A leucine surrounded by acidic side chains marked the binding site on this target, an MTH1187 family thiamine-binding protein from Ignisphaera aggregans. The binder was a nanobody of 117 residues. Every structure and binding effect described here was predicted by computation, not measured.

Target sequence: MAIILELKVIPIGTSTTSLSSYIARVVESIARKGYSYILGPMGTVIEINTLDEVSLIVEDVVKCMREQGVDRVLIHVYIDVRFDKDMKPLDKVKSVEEKLKV

Starting nanobody: EVQLVESGGGLVQPGGSLRLSCVGSGRVNFNRYAGWYRQAPGQEPEFLARIVRSGSARYADSVKGRFTISRDLAKSTVYLQMDYLKPEDTAVYYCNAYNSELGDDAWGQGTQVTVSS

Modelled complex:
């Protein structure tokens, strides 16, 4: 079973249009807890072992936002579950790249 | 009041083994999660292992295959079995768990592990 979580975090009501510092704190928290992740321009893809980890990751995001003085945050969570293989985010990208050749 | 107390640290030779214990009291919820971190002098804390409600465990690459996290919920205890210890494993080891009273992490005071020939 493979579980991939896509996380998009949108702080609301900040005085800046730059989100990168807020996202950096979230990614640091994810990395410190030993998750494999891929940071993309539209969100962060995280490999998880069990659905239990979804609630823990969301709680970490909320904590990171509060620590940075954010009073409101919108969190998008997309979850891809495959029962028939163990596929990691990089494996999906490599598979598409291989099919694009020749 | 929430308390976590680590024990089982000490001096060990390279290649040796230690088993750390962390006993919790108060509103500690080892079932939600429990984990281990370590910190060497002048370093940031390093994640080592975590066990979650399902019993699934996650390990840092640096310790995968050498360290094993487990817990006994009836005894309010989480363990770290450390095998094939190396000098770079020398650090203060901290357990953590969910603090139900605050909705945040509870941390112990740490136990010293020294790997030296």
């Amino acid at each position: 079973m493979a579980i991939i979580l896509e996380l998009k975090v949108i702080p609301i009501g900040t005085s800046t249009t730059s989100l990168s510092s807020y996202i950096a704190r979230v990614v640091e928290s994810i990395a410190r807890k030993g998750y494999s992740y891929i940071l993309g321009p539209m969100g962060t893809v995280i490999e998880i072992n069990t659905l239990d980890e979804v609630s823990l990751i969301v709680e970490d995001v909320v904590k990171c936002m509060r620590e940075q003085g954010v009073d409101r945050v919108l969190i998008h969570v997309y979850i891809d579950v495959r029962f028939d293989k163990d596929m990691k985010p990089l494996d999906k990208v490599k598979s598409v790249e291989e099919k694009l050749k020749v | 009041e929430v308390q976590l107390v680590e024990s089982g640290g000490g001096l060990v030779q390279p290649g040796g083994s230690l088993r750390l214990s962390c006993v919790g009291s108060g509103r500690v919820n080892f079932n939600r999660y429990a984990g281990w971190y370590r910190q060497a002098p002048g370093q940031e804390p390093e994640f080592l292992a975590r066990i979650v409600r399902s019993g699934s465990a996650r390990y840092a690459d640096s310790v995968k295959g050498r360290f094993t996290i487990s817990r006994d919920l009836a005894k309010s205890t989480v363990y770290l079995q450390m095998d094939y210890l190396k000098p770079e494993d020398t650090a203060v080891y901290y357990c953590n768990a969910y603090n139900s009273e605050l909705g945040d992490d509870a941390w112990g005071q740490g136990t010293q592990v020294t790997v030296s020939s």

Residues are numbered sequentially along each chain, not by an antibody scheme. The target's Leu56 lay in a helical stretch with Asp52, Glu53, Glu59, Asp60 and Lys63, beside a second patch running from Arg32 to Tyr35. The nanobody's CDR1 residues Arg32 and Tyr33 rested on that leucine, while its framework Phe47 covered the second patch. Arg50 and Arg58 in CDR2 paired with target Glu53, and Asp104 in CDR3 with target Lys63. Each mutant was built on, and compared with, the best design so far, called the baseline.

## Positions 53 and 105

The first mutant changed arginine 53 to phenylalanine in CDR2 and aspartate 105 to arginine in CDR3, and it underperformed the baseline in silico. Position 53 only grazed target Asp52 in either form. Arg105 gained a salt bridge to target Asp60 but also pressed against target Lys33. Repulsion between the positive charges may have offset the gain, though neither swap was tested alone.

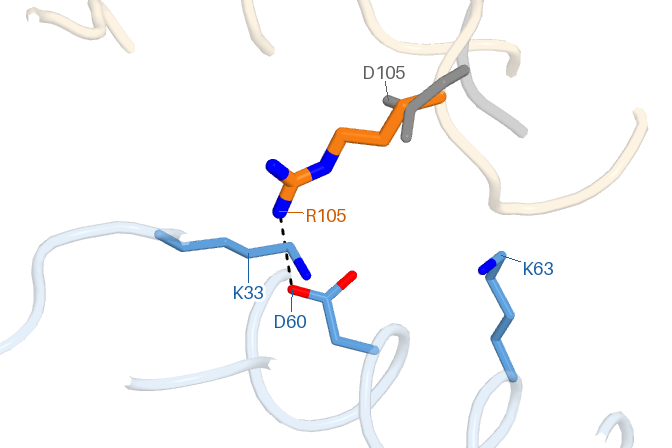
Aspartate 105 to arginine near target Lys33, Asp60 and Lys63, with the old side chain gray, the new one orange and target residues blue. The close-ups each come from a single predicted structure, whose polar contacts are dashed; the text follows the consensus of the predictions, so the two can differ.

## Position 102

Swapping leucine 102 to arginine in CDR3 left computed performance about level. Neither side chain made lasting contact with the target. Nearby Asp104 lost its salt bridge to target Lys63 at no evident cost, and the baseline was kept.

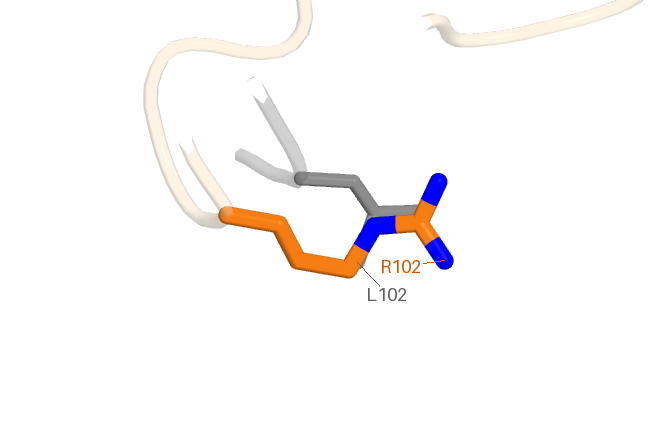
Leucine 102 to arginine, with no target residue close enough to draw.

## Positions 52, 54 and 58

Three CDR2 swaps, valine 52 to leucine, serine 54 to arginine and arginine 58 to methionine, together underperformed in silico. Leu52 lay against target Glu53 instead of Asp52 and Leu56. Arg54 gave up the serine's hydrogen bonds to target Asp52 and found no new partner. Met58 still touched target Gly34 and Tyr35, but lost the arginine's hydrogen bond and salt bridge. Any of these losses could have contributed.

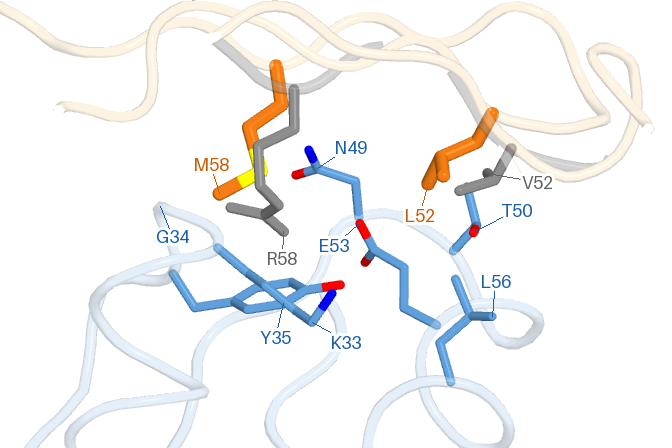
Arginine 58 to methionine and valine 52 to leucine, with target residues including Gly34, Tyr35, Glu53 and Leu56.

## Position 104

With aspartate 104 changed to tyrosine, the mutant underperformed in silico. The aspartate had paired with target Lys63, whereas the neutral ring merely brushed target Arg66. Losing the charge pair was a possible cause, but an incomplete one, since that bridge had vanished harmlessly in the position 102 mutant.

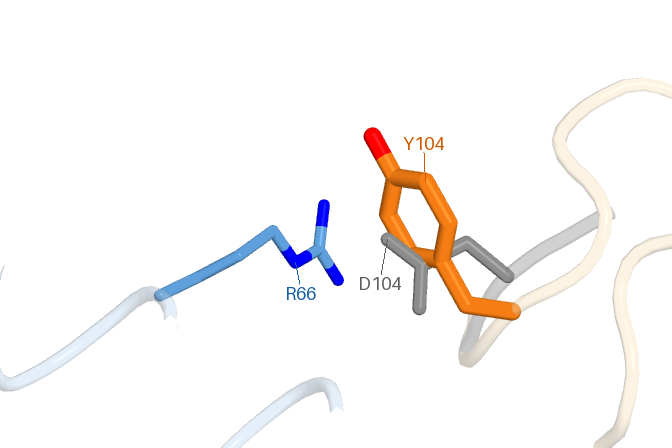
Aspartate 104 to tyrosine near target Arg66, with the old binder overlaid on the new pose.

## Position 32

The swap of arginine 32 to glycine in CDR1 underperformed the baseline in silico. The arginine had both covered target Leu56 and formed a salt bridge with target Glu59, a natural double role for a long chain with a charged tip. Glycine scarcely reached the leucine and offered no charge, which probably explained the decline.

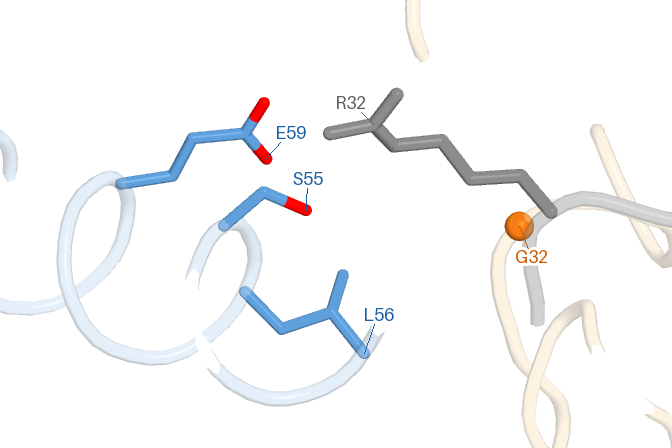
Arginine 32 to glycine beside target Ser55, Leu56 and Glu59.

## Position 54

Changing serine 54 to aspartate gave a mutant that outperformed in silico and became the baseline. The serine had hydrogen-bonded to target Asp52, while the aspartate settled against target Thr50. Meanwhile the binder's Arg32 gained a salt bridge to target Asp52 and a hydrogen bond to target Ser55. The benefit may therefore have been partly indirect, since an acid near an acidic surface would not ordinarily be expected to help.

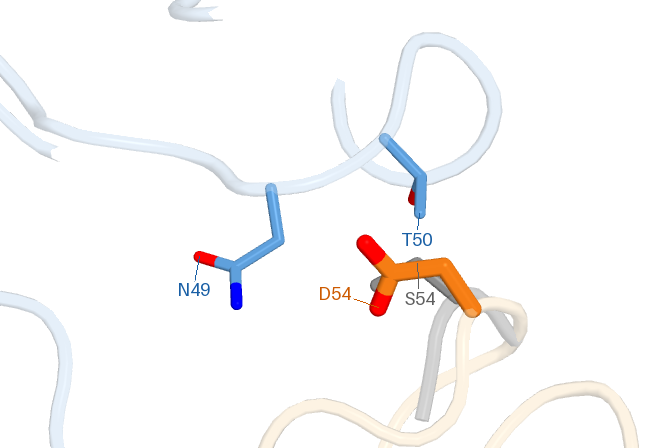
Serine 54 to aspartate near target Asn49 and Thr50, with the old binder overlaid on the new pose.

## Positions 98, 103 and 105

The next mutant combined tyrosine 98 to arginine, glycine 103 to tyrosine and aspartate 105 to glutamate, all in CDR3. It outperformed the baseline in silico, and all three swaps were carried forward.

Tyr98 had made no stable contact. Arg98, though close to the positive target Lys33, lay on Leu56, hydrogen-bonded to that leucine's backbone and bridged both Glu59 and Asp60. Tyr103 added packing against target Glu59 and Val62 where glycine had offered none. The longer Glu105 paired with target Lys33 and Lys63, despite approaching Asp60. CDR3 appeared to match the site's charges better, although no single swap could be credited.

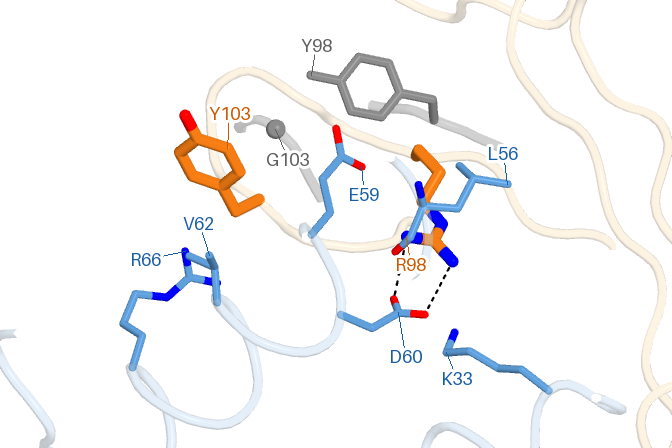
Tyrosine 98 to arginine and glycine 103 to tyrosine, with target residues including Leu56, Glu59, Asp60 and Val62 and the old binder overlaid on the new pose.

## Positions 33 and 103

Swapping tyrosine 33 to alanine in CDR1 and tyrosine 103 to proline in CDR3 outperformed the baseline in silico, and this mutant took its place. Ala33 still touched target Leu56, so that contact needed no ring. Pro103 abandoned the tyrosine's packing on target Glu59 and Val62. The binder's Arg50 moved onto target Lys33 and away from Tyr35 and Glu53. These contacts did not explain the gain.

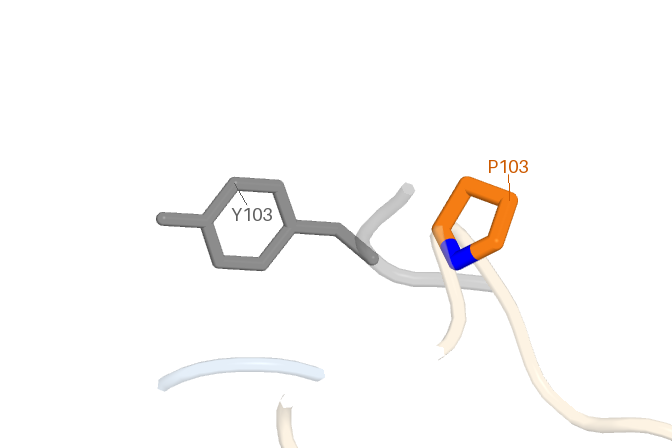
Tyrosine 103 to proline, with the old binder overlaid on the new pose and no target residue close enough to draw.

## Positions 54 and 98

A mutant with aspartate 54 to serine and arginine 98 to serine underperformed by a wide margin in silico. Ser54 hydrogen-bonded to target Thr50 and Asp52, much as the aspartate had. Ser98, however, lost all of the arginine's contacts with target Leu56, Glu59 and Asp60. That looked the larger loss, though reversing the earlier swap at position 54 may have added to it.

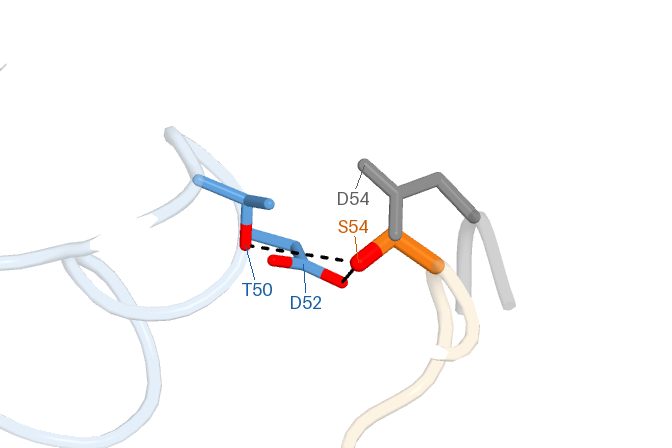
Aspartate 54 to serine beside target Thr50 and Asp52.

## Position 58

Arginine 58 to lysine, made alone, underperformed in silico. In this baseline the arginine lay on target Tyr35, hydrogen-bonded to the backbone of Glu47 and paired with Glu53. Lysine kept the charge but only skimmed the surface. The position seemed to need the reach and multiple hydrogen-bond donors of arginine's flat guanidinium group.

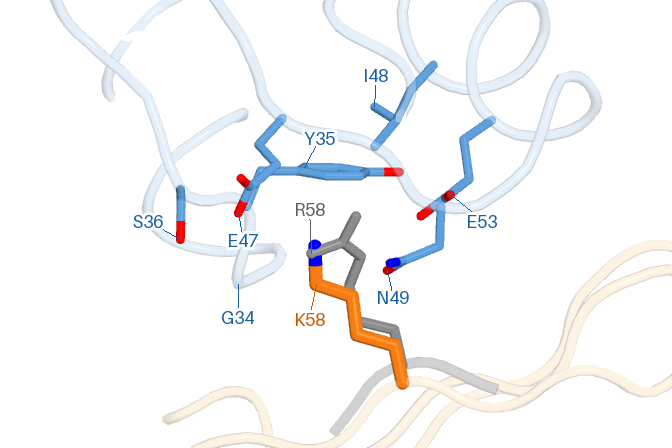
Arginine 58 to lysine, with target residues including Tyr35, Glu47, Asn49 and Glu53.

## Position 105

Returning glutamate 105 to aspartate made no appreciable difference in silico. The shorter acid lost the salt bridge to target Lys33 and barely reached it, suggesting that this bridge contributed little. The baseline retained glutamate.

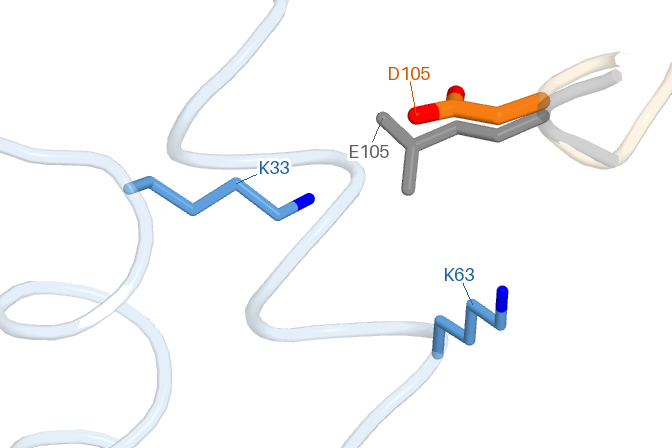
Glutamate 105 to aspartate near target Lys33 and Lys63.

## Positions 50, 56 and 58

Together, arginine 50 to glutamine, serine 56 to tryptophan and arginine 58 to phenylalanine underperformed severely in silico. No reliable binding arrangement was predicted, so the new contacts could not be read. Ser56 had only grazed target Thr50, but the two arginines had tied CDR2 to target Lys33, Tyr35, Glu47 and Glu53. Removing both plausibly unseated the loop, although the bulky tryptophan could also have interfered.

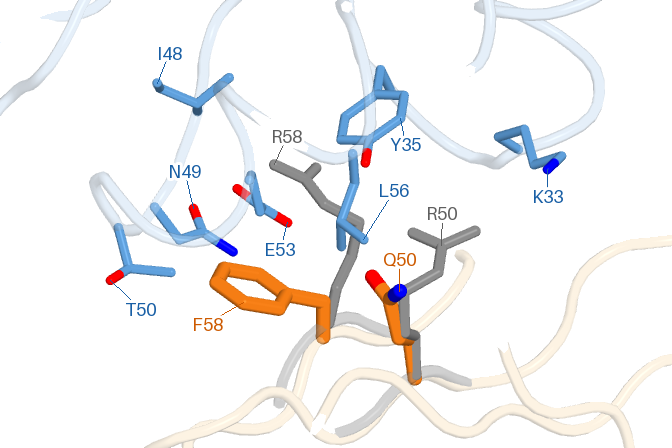
Arginine 58 to phenylalanine and arginine 50 to glutamine, overlaid on the earlier design's pose, with target residues including Lys33, Tyr35 and Glu53.

## Position 50

The single swap of arginine 50 to tyrosine also underperformed heavily in silico. Arginine had lain against target Lys33 and hydrogen-bonded to its backbone. Tyrosine bonded to target Tyr35 and Glu53 instead, and the binder's Asp54 lost its backbone hydrogen bond to target Asp52. The new bonds apparently could not replace the hold on Lys33 or the positive charge near the acidic helix.

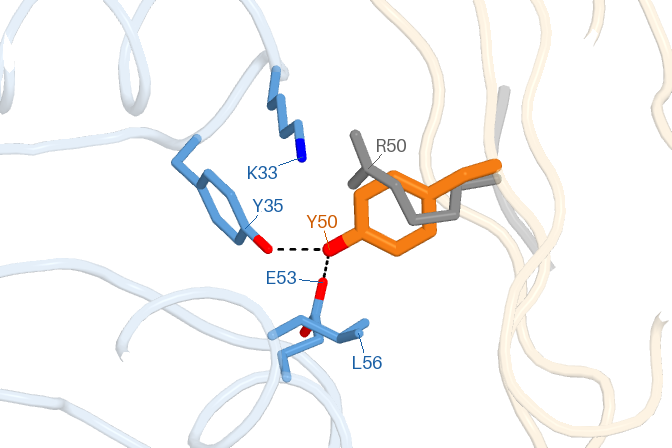
Arginine 50 to tyrosine among target Lys33, Tyr35, Glu53 and Leu56.

## Positions 58 and 98

When arginine 58 to proline was paired with arginine 98 to tyrosine, the mutant underperformed sharply in silico. Pro58 rested on target Asn49 and lost the arginine's polar contacts. Tyr98 still covered target Leu56 and hydrogen-bonded to Lys33 and Asp60, but could form no salt bridges. Neutral contacts seemed a poor substitute for the two charged side chains.

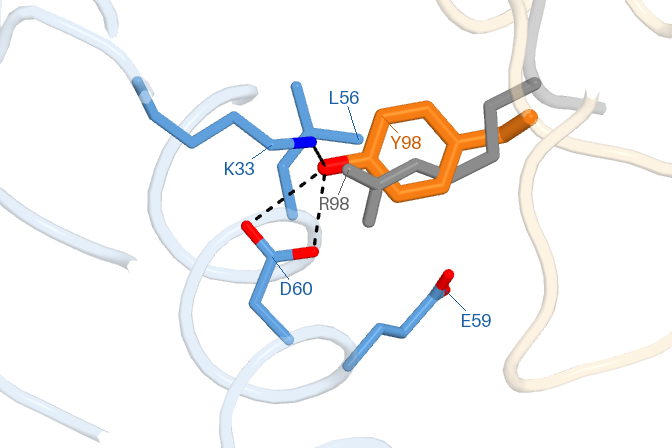
Arginine 98 to tyrosine among target Lys33, Leu56, Glu59 and Asp60.

## Positions 58, 98 and 105

Arginine 58 to histidine, arginine 98 to valine and glutamate 105 to glutamine jointly underperformed the baseline by a long way in silico. His58 bonded to target Asn49 rather than Glu47 and Glu53. Val98 hardly reached target Leu56, and Gln105 lost the bridge to target Lys33. Because that bridge had been dispensable earlier, the missing arginines were the likelier cause.

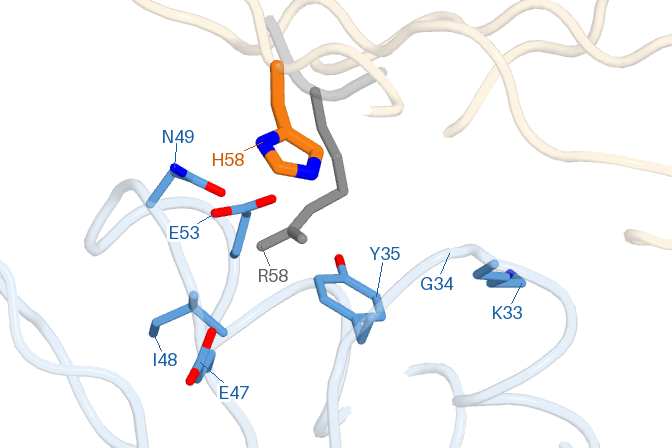
Arginine 58 to histidine, with target residues including Tyr35, Glu47, Asn49 and Glu53.

## Histidine at 58, phenylalanine at 98

The mutant carrying arginine 58 to histidine and arginine 98 to phenylalanine greatly underperformed in silico. The binder shifted on the target, leaving His58 against target Asn49 and Phe98 against target Glu59 without a salt bridge. Its Val52 and Asp54 also lost contacts with target Asp52 and Thr50, respectively, suggesting that the two arginines had helped to position the wider interface.

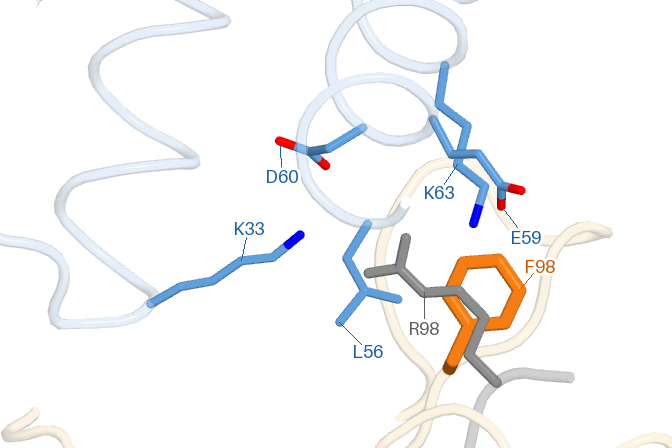
Arginine 98 to phenylalanine, with target residues including Leu56, Glu59 and Asp60.

## What the target asked of a binder

The best design carried tyrosine 33 to alanine, serine 54 to aspartate, tyrosine 98 to arginine, glycine 103 to proline and aspartate 105 to glutamate. It far outperformed the starting nanobody in silico, and its interface was predicted with confidence.

Final nanobody: EVQLVESGGGLVQPGGSLRLSCVGSGRVNFNRAAGWYRQAPGQEPEFLARIVRDGSARYADSVKGRFTISRDLAKSTVYLQMDYLKPEDTAVYYCNARNSELPDEAWGQGTQVTVSS

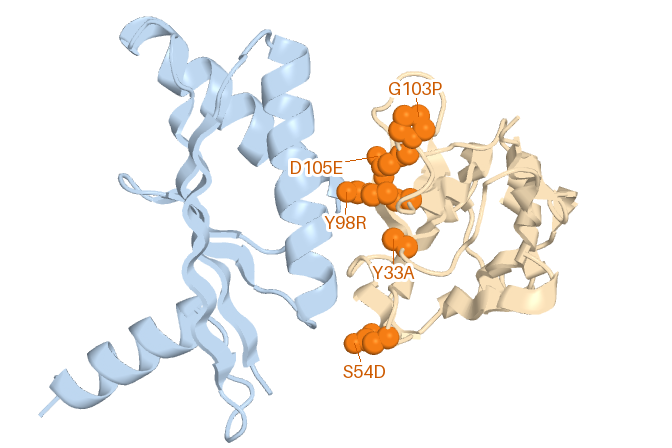
The final complex, with the target pale blue, the binder pale orange and side chains that differ from the start shown as orange spheres.

The predictions favored a binder built around four arginines. Arg32 and Arg98 covered target Leu56 while pairing with its acidic neighbors, Arg50 held the backbone of target Lys33, and Arg58 linked target Tyr35, Glu47 and Glu53. Single swaps supported the roles of positions 32, 50 and 58, whereas the case for position 98 rested on combined swaps.

Around this core, the models preferred aspartate to serine at binder position 54, beside target Thr50, and aspartate to tyrosine at 104, facing target Lys63. Either acid served at 105, alanine sufficed at 33, and positions 102 and 103 needed no target contact. The predictions argued against replacing the core arginines with small, aromatic or otherwise neutral residues, or even with lysine at 58. More tentatively, they disfavored a positive charge at 105, close to the target's lysines.